Nanobody design against the TIM50 FCP1 homology domain

The target is the FCP1 homology domain of TIM50, a subunit of the mitochondrial import inner membrane translocase, from Gibberella zeae. The site combines hydrophobic side chains from helices and strands with polar residues and exposed backbone.

Target sequence: TFERPYTLCLSLDDLLIHSEWTREHGWRIAKRPGVDYFIRYLSQYYELVLFTTTPYATGEPVMRKLDPFRLILWPLYREATKFEDGEIVKDLSYLNRDLSKVIIIDTKAKHVRNQPDNAIILDPWKGDKDDKNLVNLIPFLEYI

The binder is a nanobody (VHH) of 112 residues, and it starts as: EVQLVESGGGLVQAGGSLRLSCVASGITVSKTFLAWYRQPPGNERDWVATIWRKRTGYADSVKGRFTVSRDNAKNTLYLQMNSLEPEDTATYYCWDNRHNIWGQGTLVTVSS

This is the structural model for those sequences.
């Protein structure tokens, strides 16, 4: 047998990217500062999973641009979420992993309410180019 | 509005101890990913310790000497620093990951 690595689940919208509608250019997507390094570096220590409420059709093209080397190997879109009590839930039991080795980073606590102790919750990123929040998480994530 | 206020810094001889405090308002420390960072003179901020849920983590340079903890009734984060060395001289900051808020910092100077 072999030991599975720790699993790190990442939301997409307002965590890794920020989308804005403009009249001049339509939807424009900005990458959160440090996201490329975050993904590349932590892929060495974690199984990276995308767990987003974005539909596949919308999210897959974004992920092709954001993660061109496919370091986030397990993409889960809206179609993989559950509905419970009228709300979307990202249920970590779906991963079939030892939950003591699973972390999810998200901006909406209600979406991770089935396993709140596994969640690091951040306020939505709204395009601040000086944001260092992802990079500042790396030391602790590497520690465990 | 989230505010973090550090205190407890000062001048201490090598081998001594200090306890830093970070009083939080606008968050609940027991539910928040909170960390201590430090910025040595002329250098970048370095991670020191984190407390999140039931987990704590420490930078190699402070492991075994520093302890992060919290008091939920006082909504306060602590950093107990023992066996201080001159290289621990820095401004120490607490950080609320969720809101990306830093305190203003408290200076620790360790003399030989």
């Amino acid at each position: 047998t072999f030991e599975r690595p720790y699993t790190l689940c990442l939301s997409l919208d307002d965590l890794l990217i920020h989308s804005e509608w403009t009249r001049e250019h339509g939807w424009r997507i900005a990458k959160r500062p440090g996201v490329d390094y975050f993904i590349r570096y932590l892929s060495q220590y974690y199984e990276l999973v995308l767990f987003t409420t974005t539909p596949y059709a919308t999210g897959e093209p974004v992920m092709r641009k954001l993660d061109p080397f496919r370091l986030i190997l397990w993409p889960l879109y809206r179609e993989a979420t559950k509905f419970e009590d009228g709300e979307i839930v990202k249920d970590l039991s779906y991963l079939n992993r030892d939950l003591s080795k699973v972390i999810i980073i998200d901006t909406k606590a209600k979406h991770v309410r089935n396993q709140p102790d596994n969640a690091i919750i951040l306020d939505p990123w709204k395009g601040d180019k000086d944001d260092k929040n992802l990079v500042n998480l790396i030391p602790f994530l590497e520690y465990i | 509005e989230v505010q973090l206020v550090e205190s407890g810094g000062g001048l201490v001889q090598a081998g001594g101890s200090l306890r830093l405090s970070c009083v939080a308002s606008g968050i609940t420390v027991s539910k928040t990913f909170l960390a201590w960072y430090r910025q040595p003179p002329g250098n970048e901020r370095d991670w020191v310790a984190t407390i999140w849920r039931k987990r704590t983590g420490y930078a190699d340079s402070v492991k075994g000497r520093f302890t992060v903890s919290r008091d939920n009734a006082k909504n306060t984060l602590y950093l107990q620093m023992n066996s201080l060395e001159p290289e621990d001289t820095a401004t120490y900051y607490c950080w609320d990951n969720r809101h990306n808020i830093w305190g203003q910092g408290t200076l620790v100077t360790v003399s030989s």

All structures and binding outcomes here come from computation, not experiment. Numbering is sequential along each chain and follows no antibody scheme. Every round makes its replacements in the best binder so far, called the working design, and is judged against it.

1. The first round changes Trp52 to Asn and Arg53 to Ser, both in CDR2. Trp52 lies against target Ile103, Asn118, Ala119, Ile120 and Phe140 and hydrogen-bonds to the Ala119 backbone, while Arg53 touches target Asp117 and bonds to the Pro116 backbone. The variant comes out far behind in the prediction and is dropped. It cannot be placed reliably on the target, plausibly because two small polar residues leave much of that surface uncovered.

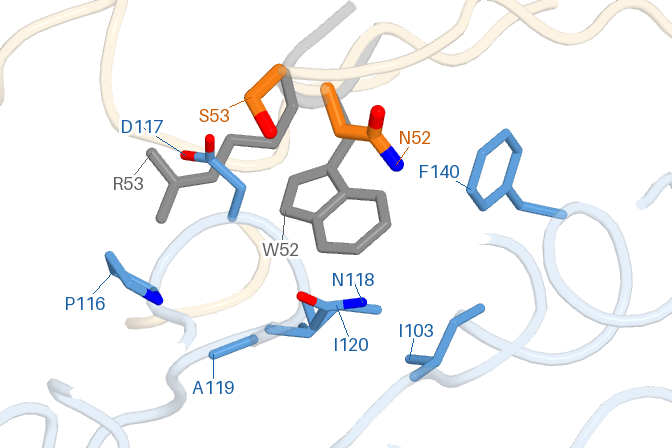
Trp52 to Asn and Arg53 to Ser are overlaid on the earlier pose, with old side chains gray, new ones orange and target residues, including Ile103, Pro116 and Phe140, blue. Dashes in these pictures mark polar contacts in a single prediction; the discussion ignores those that don't recur across predictions.

2. Tyr58 to Ser in CDR2 is paired with Arg98 to Ser in CDR3. Tyr58 only grazes target Tyr143, whereas Arg98 rests on target Ile121 and Leu122 and holds Asp123 through a salt bridge and a backbone-to-backbone hydrogen bond. The modelled interface deteriorates, and neither replacement is kept. Ser58 still grazes the same tyrosine. Ser98 keeps the backbone bond and adds one to the target Ile121 backbone, which may not make up for the lost packing and salt bridge.

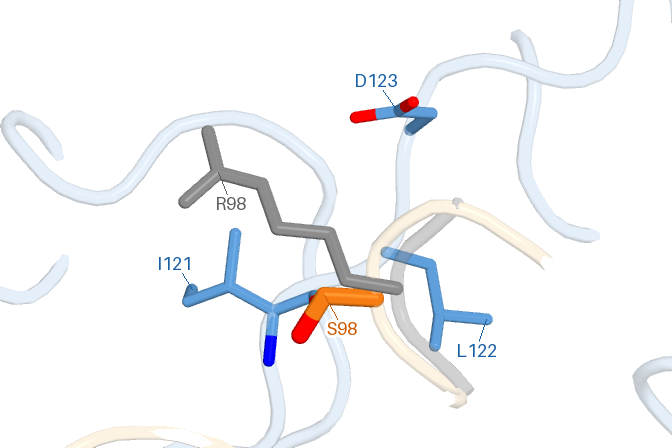
Arg98 to Ser is shown beside target Ile121, Leu122 and Asp123.

3. Arg98 to Ser is now made alone, removing the side chain that spans target Ile121, Leu122 and Asp123. This is expected to reduce affinity, so the working design stands. Serine makes the same hydrogen bonds as in round 2. This replacement is therefore enough to cause a setback, probably because serine is too short to cover the surface that arginine does.

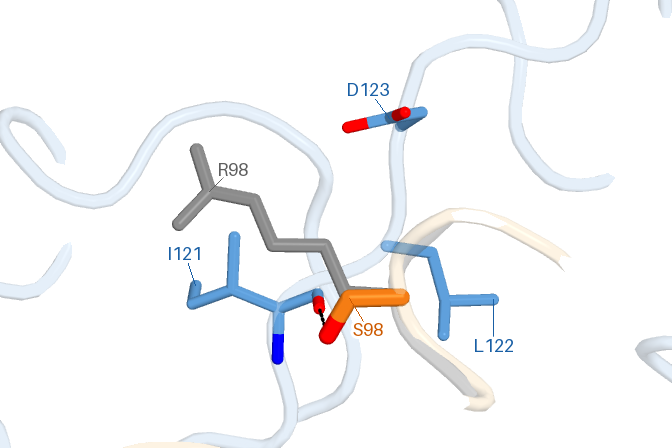
Target Ile121, Leu122 and Asp123 are drawn around the Arg98 to Ser replacement.

4. This round combines Arg53 to Asp with Tyr58 to Leu. The arginine contacts target Pro116 and Asp117, and the tyrosine brushes target Tyr143. In the prediction the pair falls far behind, and it is discarded. No dependable binding arrangement emerges. A negative charge beside target Asp117 could be repelled, although the leucine's share is not separated out.

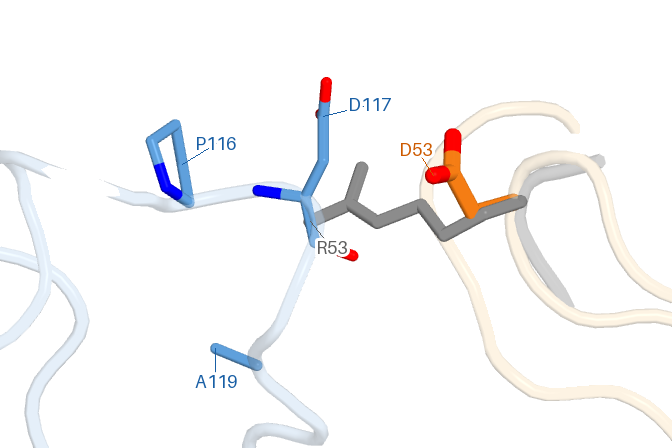
Arg53 to Asp appears with target Pro116, Asp117 and Ala119.

5. The replacements are Trp52 to Leu and Arg53 to Met. The old residues cover the target patch around Ile103, Ile120 and Phe140 and bond to the backbone at Ala119 and Pro116. A large reduction in affinity is expected, and both originals stay. The model finds no trustworthy placement, which suggests that hydrophobic character alone is insufficient for this pair: neither new side chain offers a broad ring or a hydrogen-bond donor.

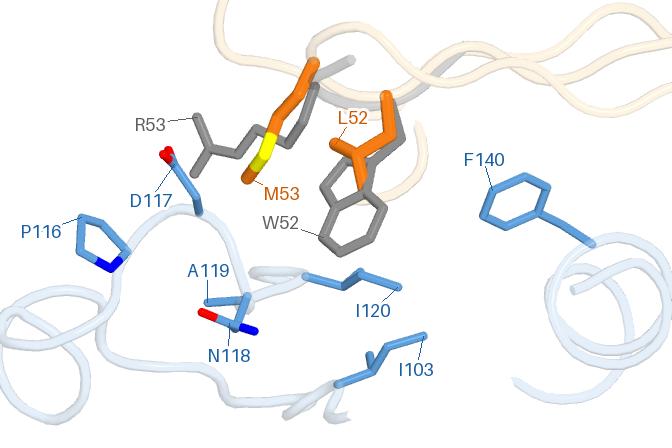
Trp52 to Leu and Arg53 to Met are laid onto the earlier pose near target Ile103, Pro116, Ile120 and Phe140.

6. Elsewhere in CDR2, Thr50 to Arg accompanies Arg55 to Ser. Thr50 sits against target Phe140, and Arg55 hydrogen-bonds to the backbone of target Ser100, in a loop. The modelled interface deteriorates sharply, leaving the working design unchanged. The variant's position is uncertain. A long charged residue may crowd the phenylalanine, serine may fall short of the loop, or both.

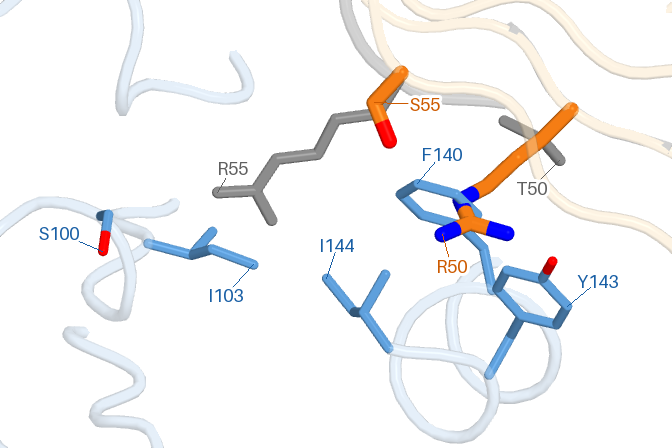
Thr50 to Arg and Arg55 to Ser are superimposed on the earlier pose, with target Ser100, Phe140 and Tyr143 nearby.

7. Tyr58 to Ser is tried with Asn97 to Gly. Tyr58 skims target Tyr143, while Asn97, in CDR3, touches target Leu122 and Leu137 and bonds to Asn133 through both side chain and backbone. The pair is expected to enhance affinity, and both replacements enter the working design. Ser58 remains a marginal contact, and Gly97 keeps only the backbone bond. These contacts do not explain the gain. Glycine might relieve crowding or backbone strain, but neither replacement is tested alone.

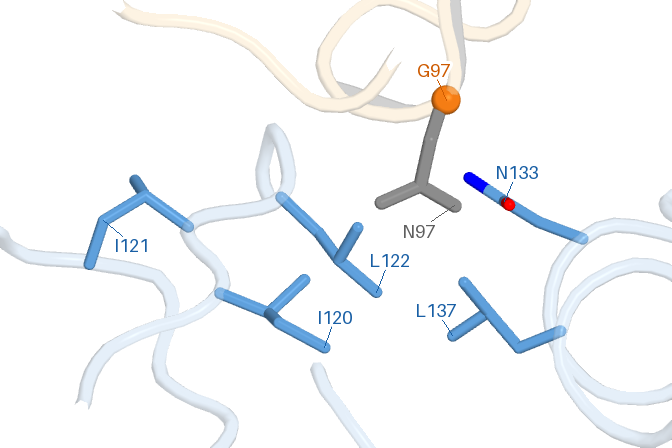
Asn97 to Gly is shown among target residues including Leu122, Asn133 and Leu137.

8. Thr28 to Asp alters a CDR1 residue that has no lasting contact with the target. The variant comes out ahead in the prediction and becomes the working design. Asp28 makes no persistent contact either, so any explanation is indirect, perhaps a shift in overall charge or loop shape.

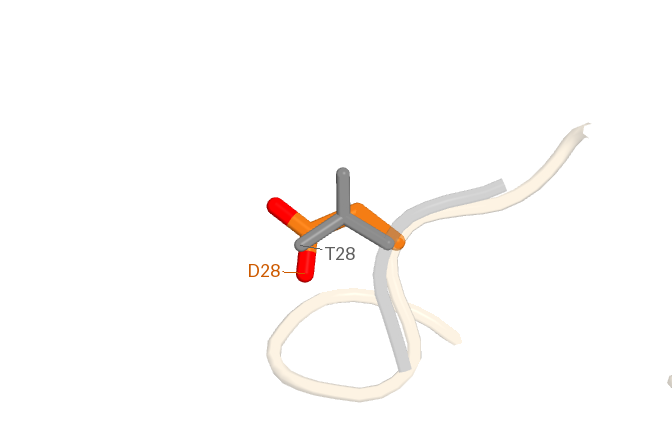
Thr28 to Asp is shown with no target residue close enough to draw.

9. Phe33 to Tyr adds a hydroxyl to a CDR1 ring nestled against target Ile120, Leu137 and Phe140. Predicted affinity drops steeply, and Phe33 is retained. The variant has no reliable docking geometry. The likely cause is that this hydrophobic pocket offers the hydroxyl neither room nor a hydrogen-bond partner.

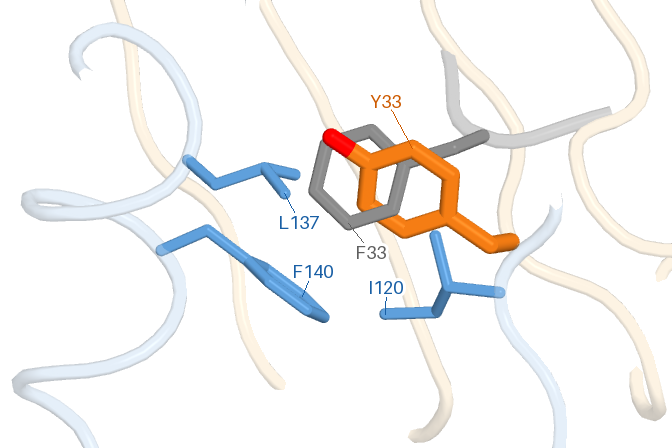
Phe33 to Tyr is drawn with target Ile120, Leu137 and Phe140.

10. Gly57 to Ile in CDR2 comes with Trp95 to Val in CDR3. Gly57 lightly touches target Phe140 and Tyr143, and Trp95 lies along the target helix at Asn133, Asn136 and Leu137. The combination comes out far behind in the prediction and is set aside. Its contacts cannot be assigned with confidence. Valine probably covers less of the helix, and isoleucine may be too bulky for the glycine's place.

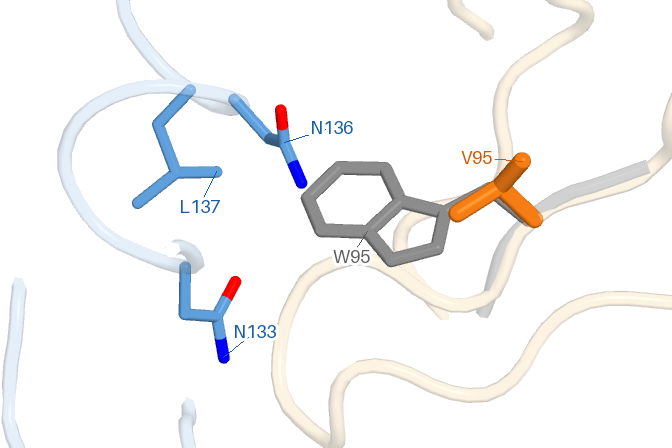
Trp95 to Val is overlaid on the earlier pose beside target Asn133, Asn136 and Leu137.

11. This round makes Trp52 to Met and Arg98 to Gln. Trp52 spans the target patch around Ile103, Ile120 and Phe140, and Arg98 engages target Ile121, Leu122 and Asp123. The modelled interface deteriorates greatly, so neither is carried forward. Met52 reaches only target Ile120, while Gln98 preserves the packing and backbone bond but lacks the salt bridge. Binder Arg53 now leans on target Pro116 instead of bonding to its backbone. The shrunken contact at position 52 is a plausible contributor, though it is not isolated.

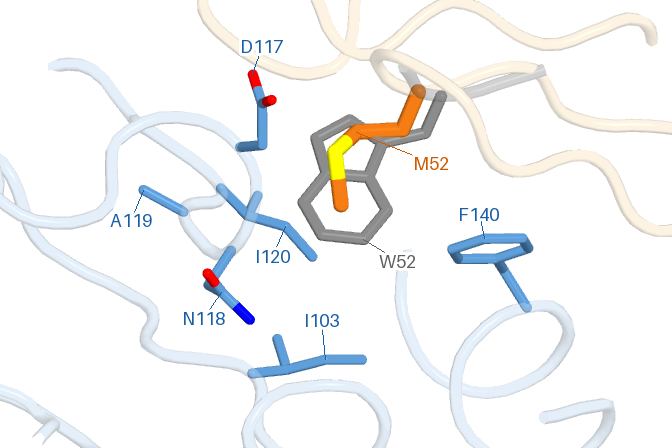
Trp52 to Met appears among target residues including Ile103, Ala119, Ile120 and Phe140.

12. Thr50 to Val and Gly57 to Tyr are made together. Thr50 meets target Phe140, and Gly57 just reaches target Phe140 and Tyr143. The pair is expected to reduce affinity substantially and is not adopted. Val50 keeps its contact, and Tyr57 settles against target Phe140 and Ile144. However, binder Phe33 loses target Ile120, binder Arg55 loses its bond to target Ser100, and binder His99 loses target Asp123. The added bulk may nudge the whole nanobody, buying a local contact at the cost of others.

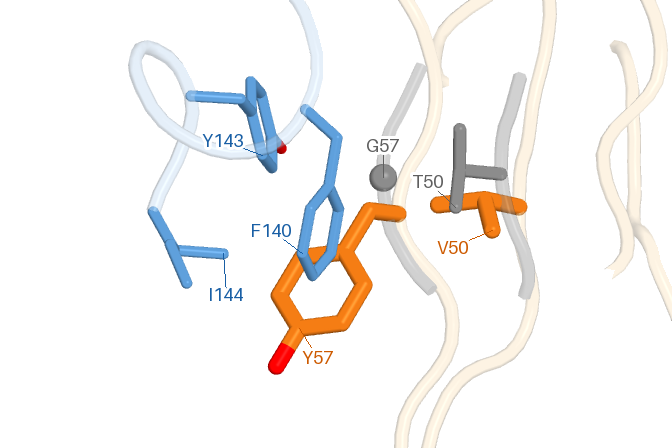
Thr50 to Val and Gly57 to Tyr are shown with target Phe140, Tyr143 and Ile144.

13. Thr56 to Met in CDR2 is combined with Arg98 to Tyr. Thr56 grazes target Phe140 and Tyr143, while Arg98 rests on target Ile121 and Leu122 and pairs with Asp123. The modelled interface improves, and the working design takes both replacements. Met56 stays peripheral. Tyr98 gives up the salt bridge but keeps the backbone bond to target Asp123, lies against Ile120 and Ile121, and bonds to the Ala119 backbone. Binder Arg53 also takes over from Trp52 in bonding to that alanine. A ring with a polar tip appears to suit this strand, although the methionine may contribute too.

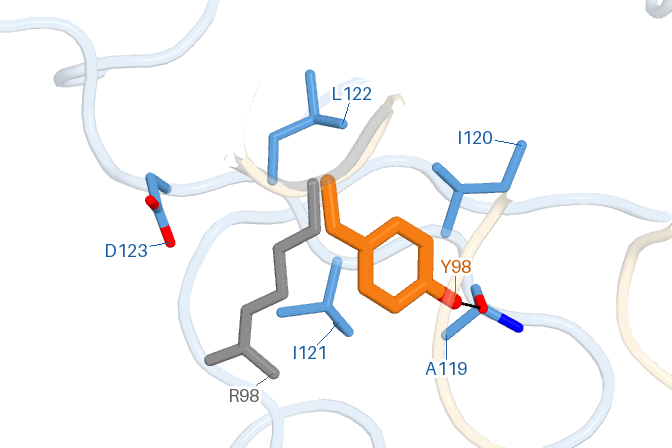
Arg98 to Tyr is drawn alongside target Ala119 through Asp123.

14. Gly97 to His puts a side chain on a residue whose only contact is a backbone hydrogen bond to target Asn133. The variant comes out far behind in the prediction, and glycine stays. No convincing bound position is found. The ring may be too large for this spot, or the loop may need glycine's flexibility, and either reading fits round 7.

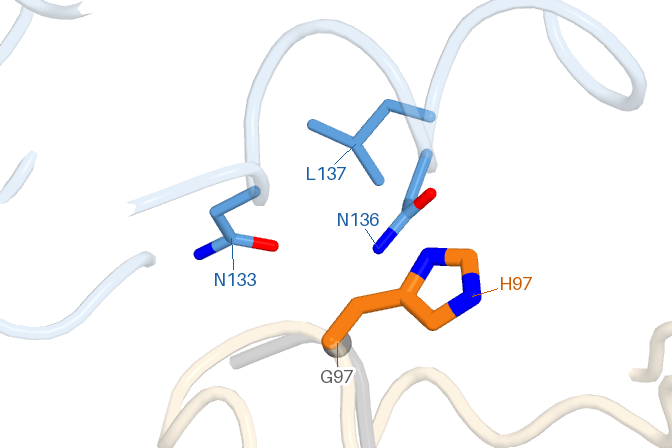
Gly97 to His is laid onto the earlier pose near target Asn133, Asn136 and Leu137.

15. Trp52 to His and Trp95 to Tyr exchange both residues for other aromatics. Trp52 covers target Ile103, Asn118 through Ile120, and Phe140, while Trp95 covers target Asn133, Asn136 and Leu137. Affinity is expected to fall sharply, so both tryptophans remain. The model cannot settle on a placement, possibly because smaller, more polar rings fill these surfaces poorly.

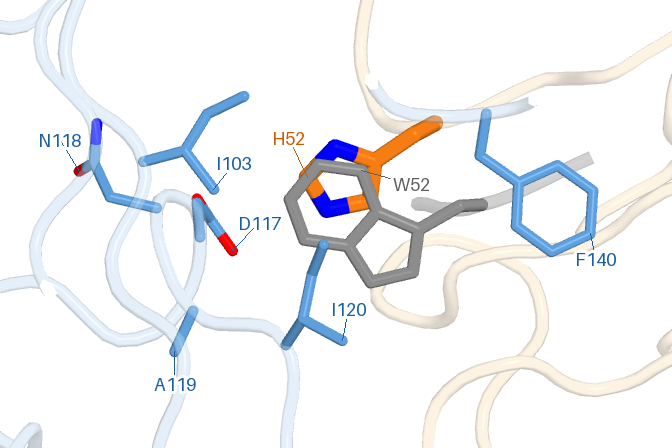
Trp52 to His is shown with target residues including Ile103, Asn118, Ile120 and Phe140.

16. Tyr98 to Phe and His99 to Ile change neighbors in CDR3. Tyr98 touches target Ile120 and Ile121 and bonds to the Ala119 and Asp123 backbones, and His99 rests against target Asp123. The modelled interface deteriorates severely, and the working design is kept. The variant's binding geometry is unresolved. Phenylalanine lacks the hydroxyl that presumably bonds to the alanine, and isoleucine is a poor partner for aspartate, so either could be responsible.

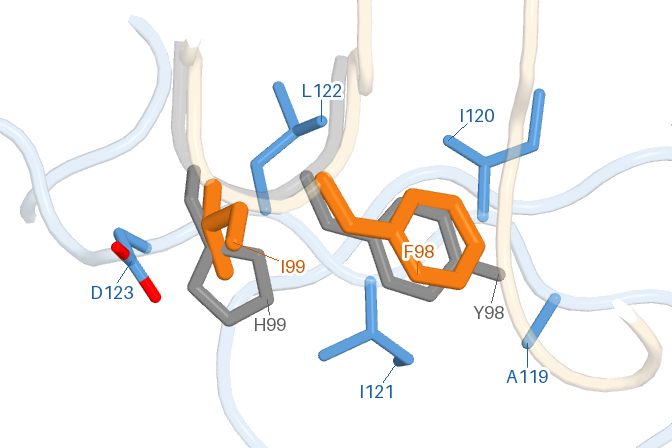
Tyr98 to Phe and His99 to Ile appear beside target Ala119 through Asp123.

The best design overall is the one from round 13, which carries Thr28 to Asp, Thr56 to Met, Tyr58 to Ser, Asn97 to Gly and Arg98 to Tyr. It comes out far ahead of the start in the prediction, and its interface is modelled with confidence.

Final sequence: EVQLVESGGGLVQAGGSLRLSCVASGIDVSKTFLAWYRQPPGNERDWVATIWRKRMGSADSVKGRFTVSRDNAKNTLYLQMNSLEPEDTATYYCWDGYHNIWGQGTLVTVSS

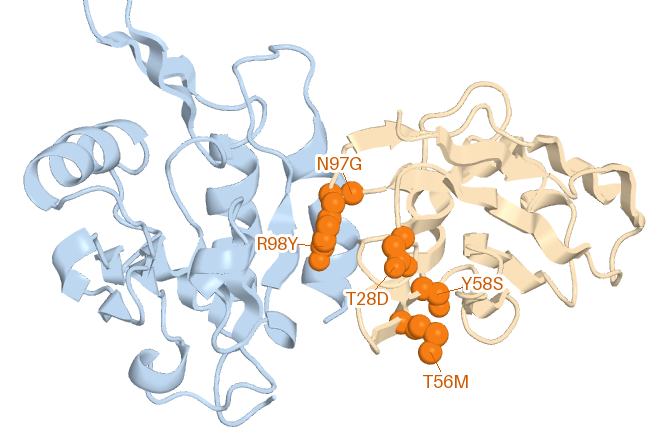
The whole final complex shows the target in pale blue and the binder in pale orange, with side chains that differ from the start as orange spheres.

Against this target, the predictions favor a binder with an aromatic core: Phe33, without a hydroxyl, against target Ile120, Leu137 and Phe140; Trp52 across the adjoining patch; and Trp95 along the helix. Only Phe33 is tested alone, but every variant lacking either tryptophan falls far behind. In the binder's framework, Tyr37 bonds to the target Asn136 backbone and Trp47 covers target Pro139, Phe140 and Tyr143, though neither is varied.

Around that core, the predictions favor side chains long enough to hydrogen-bond to the target backbone, as binder Arg53, Arg55 and Tyr98 do. At position 98 the salt bridge appears dispensable when tyrosine supplies both packing and a hydrogen bond. The favored binder also has small residues at 50, 57 and 97, histidine at 99 and, for reasons the contacts leave open, aspartate at 28. The predictions argue against serine at 98 and histidine at 97. On the weaker evidence of paired replacements, they also discourage smaller residues at 52 and 95, an acid at 53 and added bulk at 50 or 57.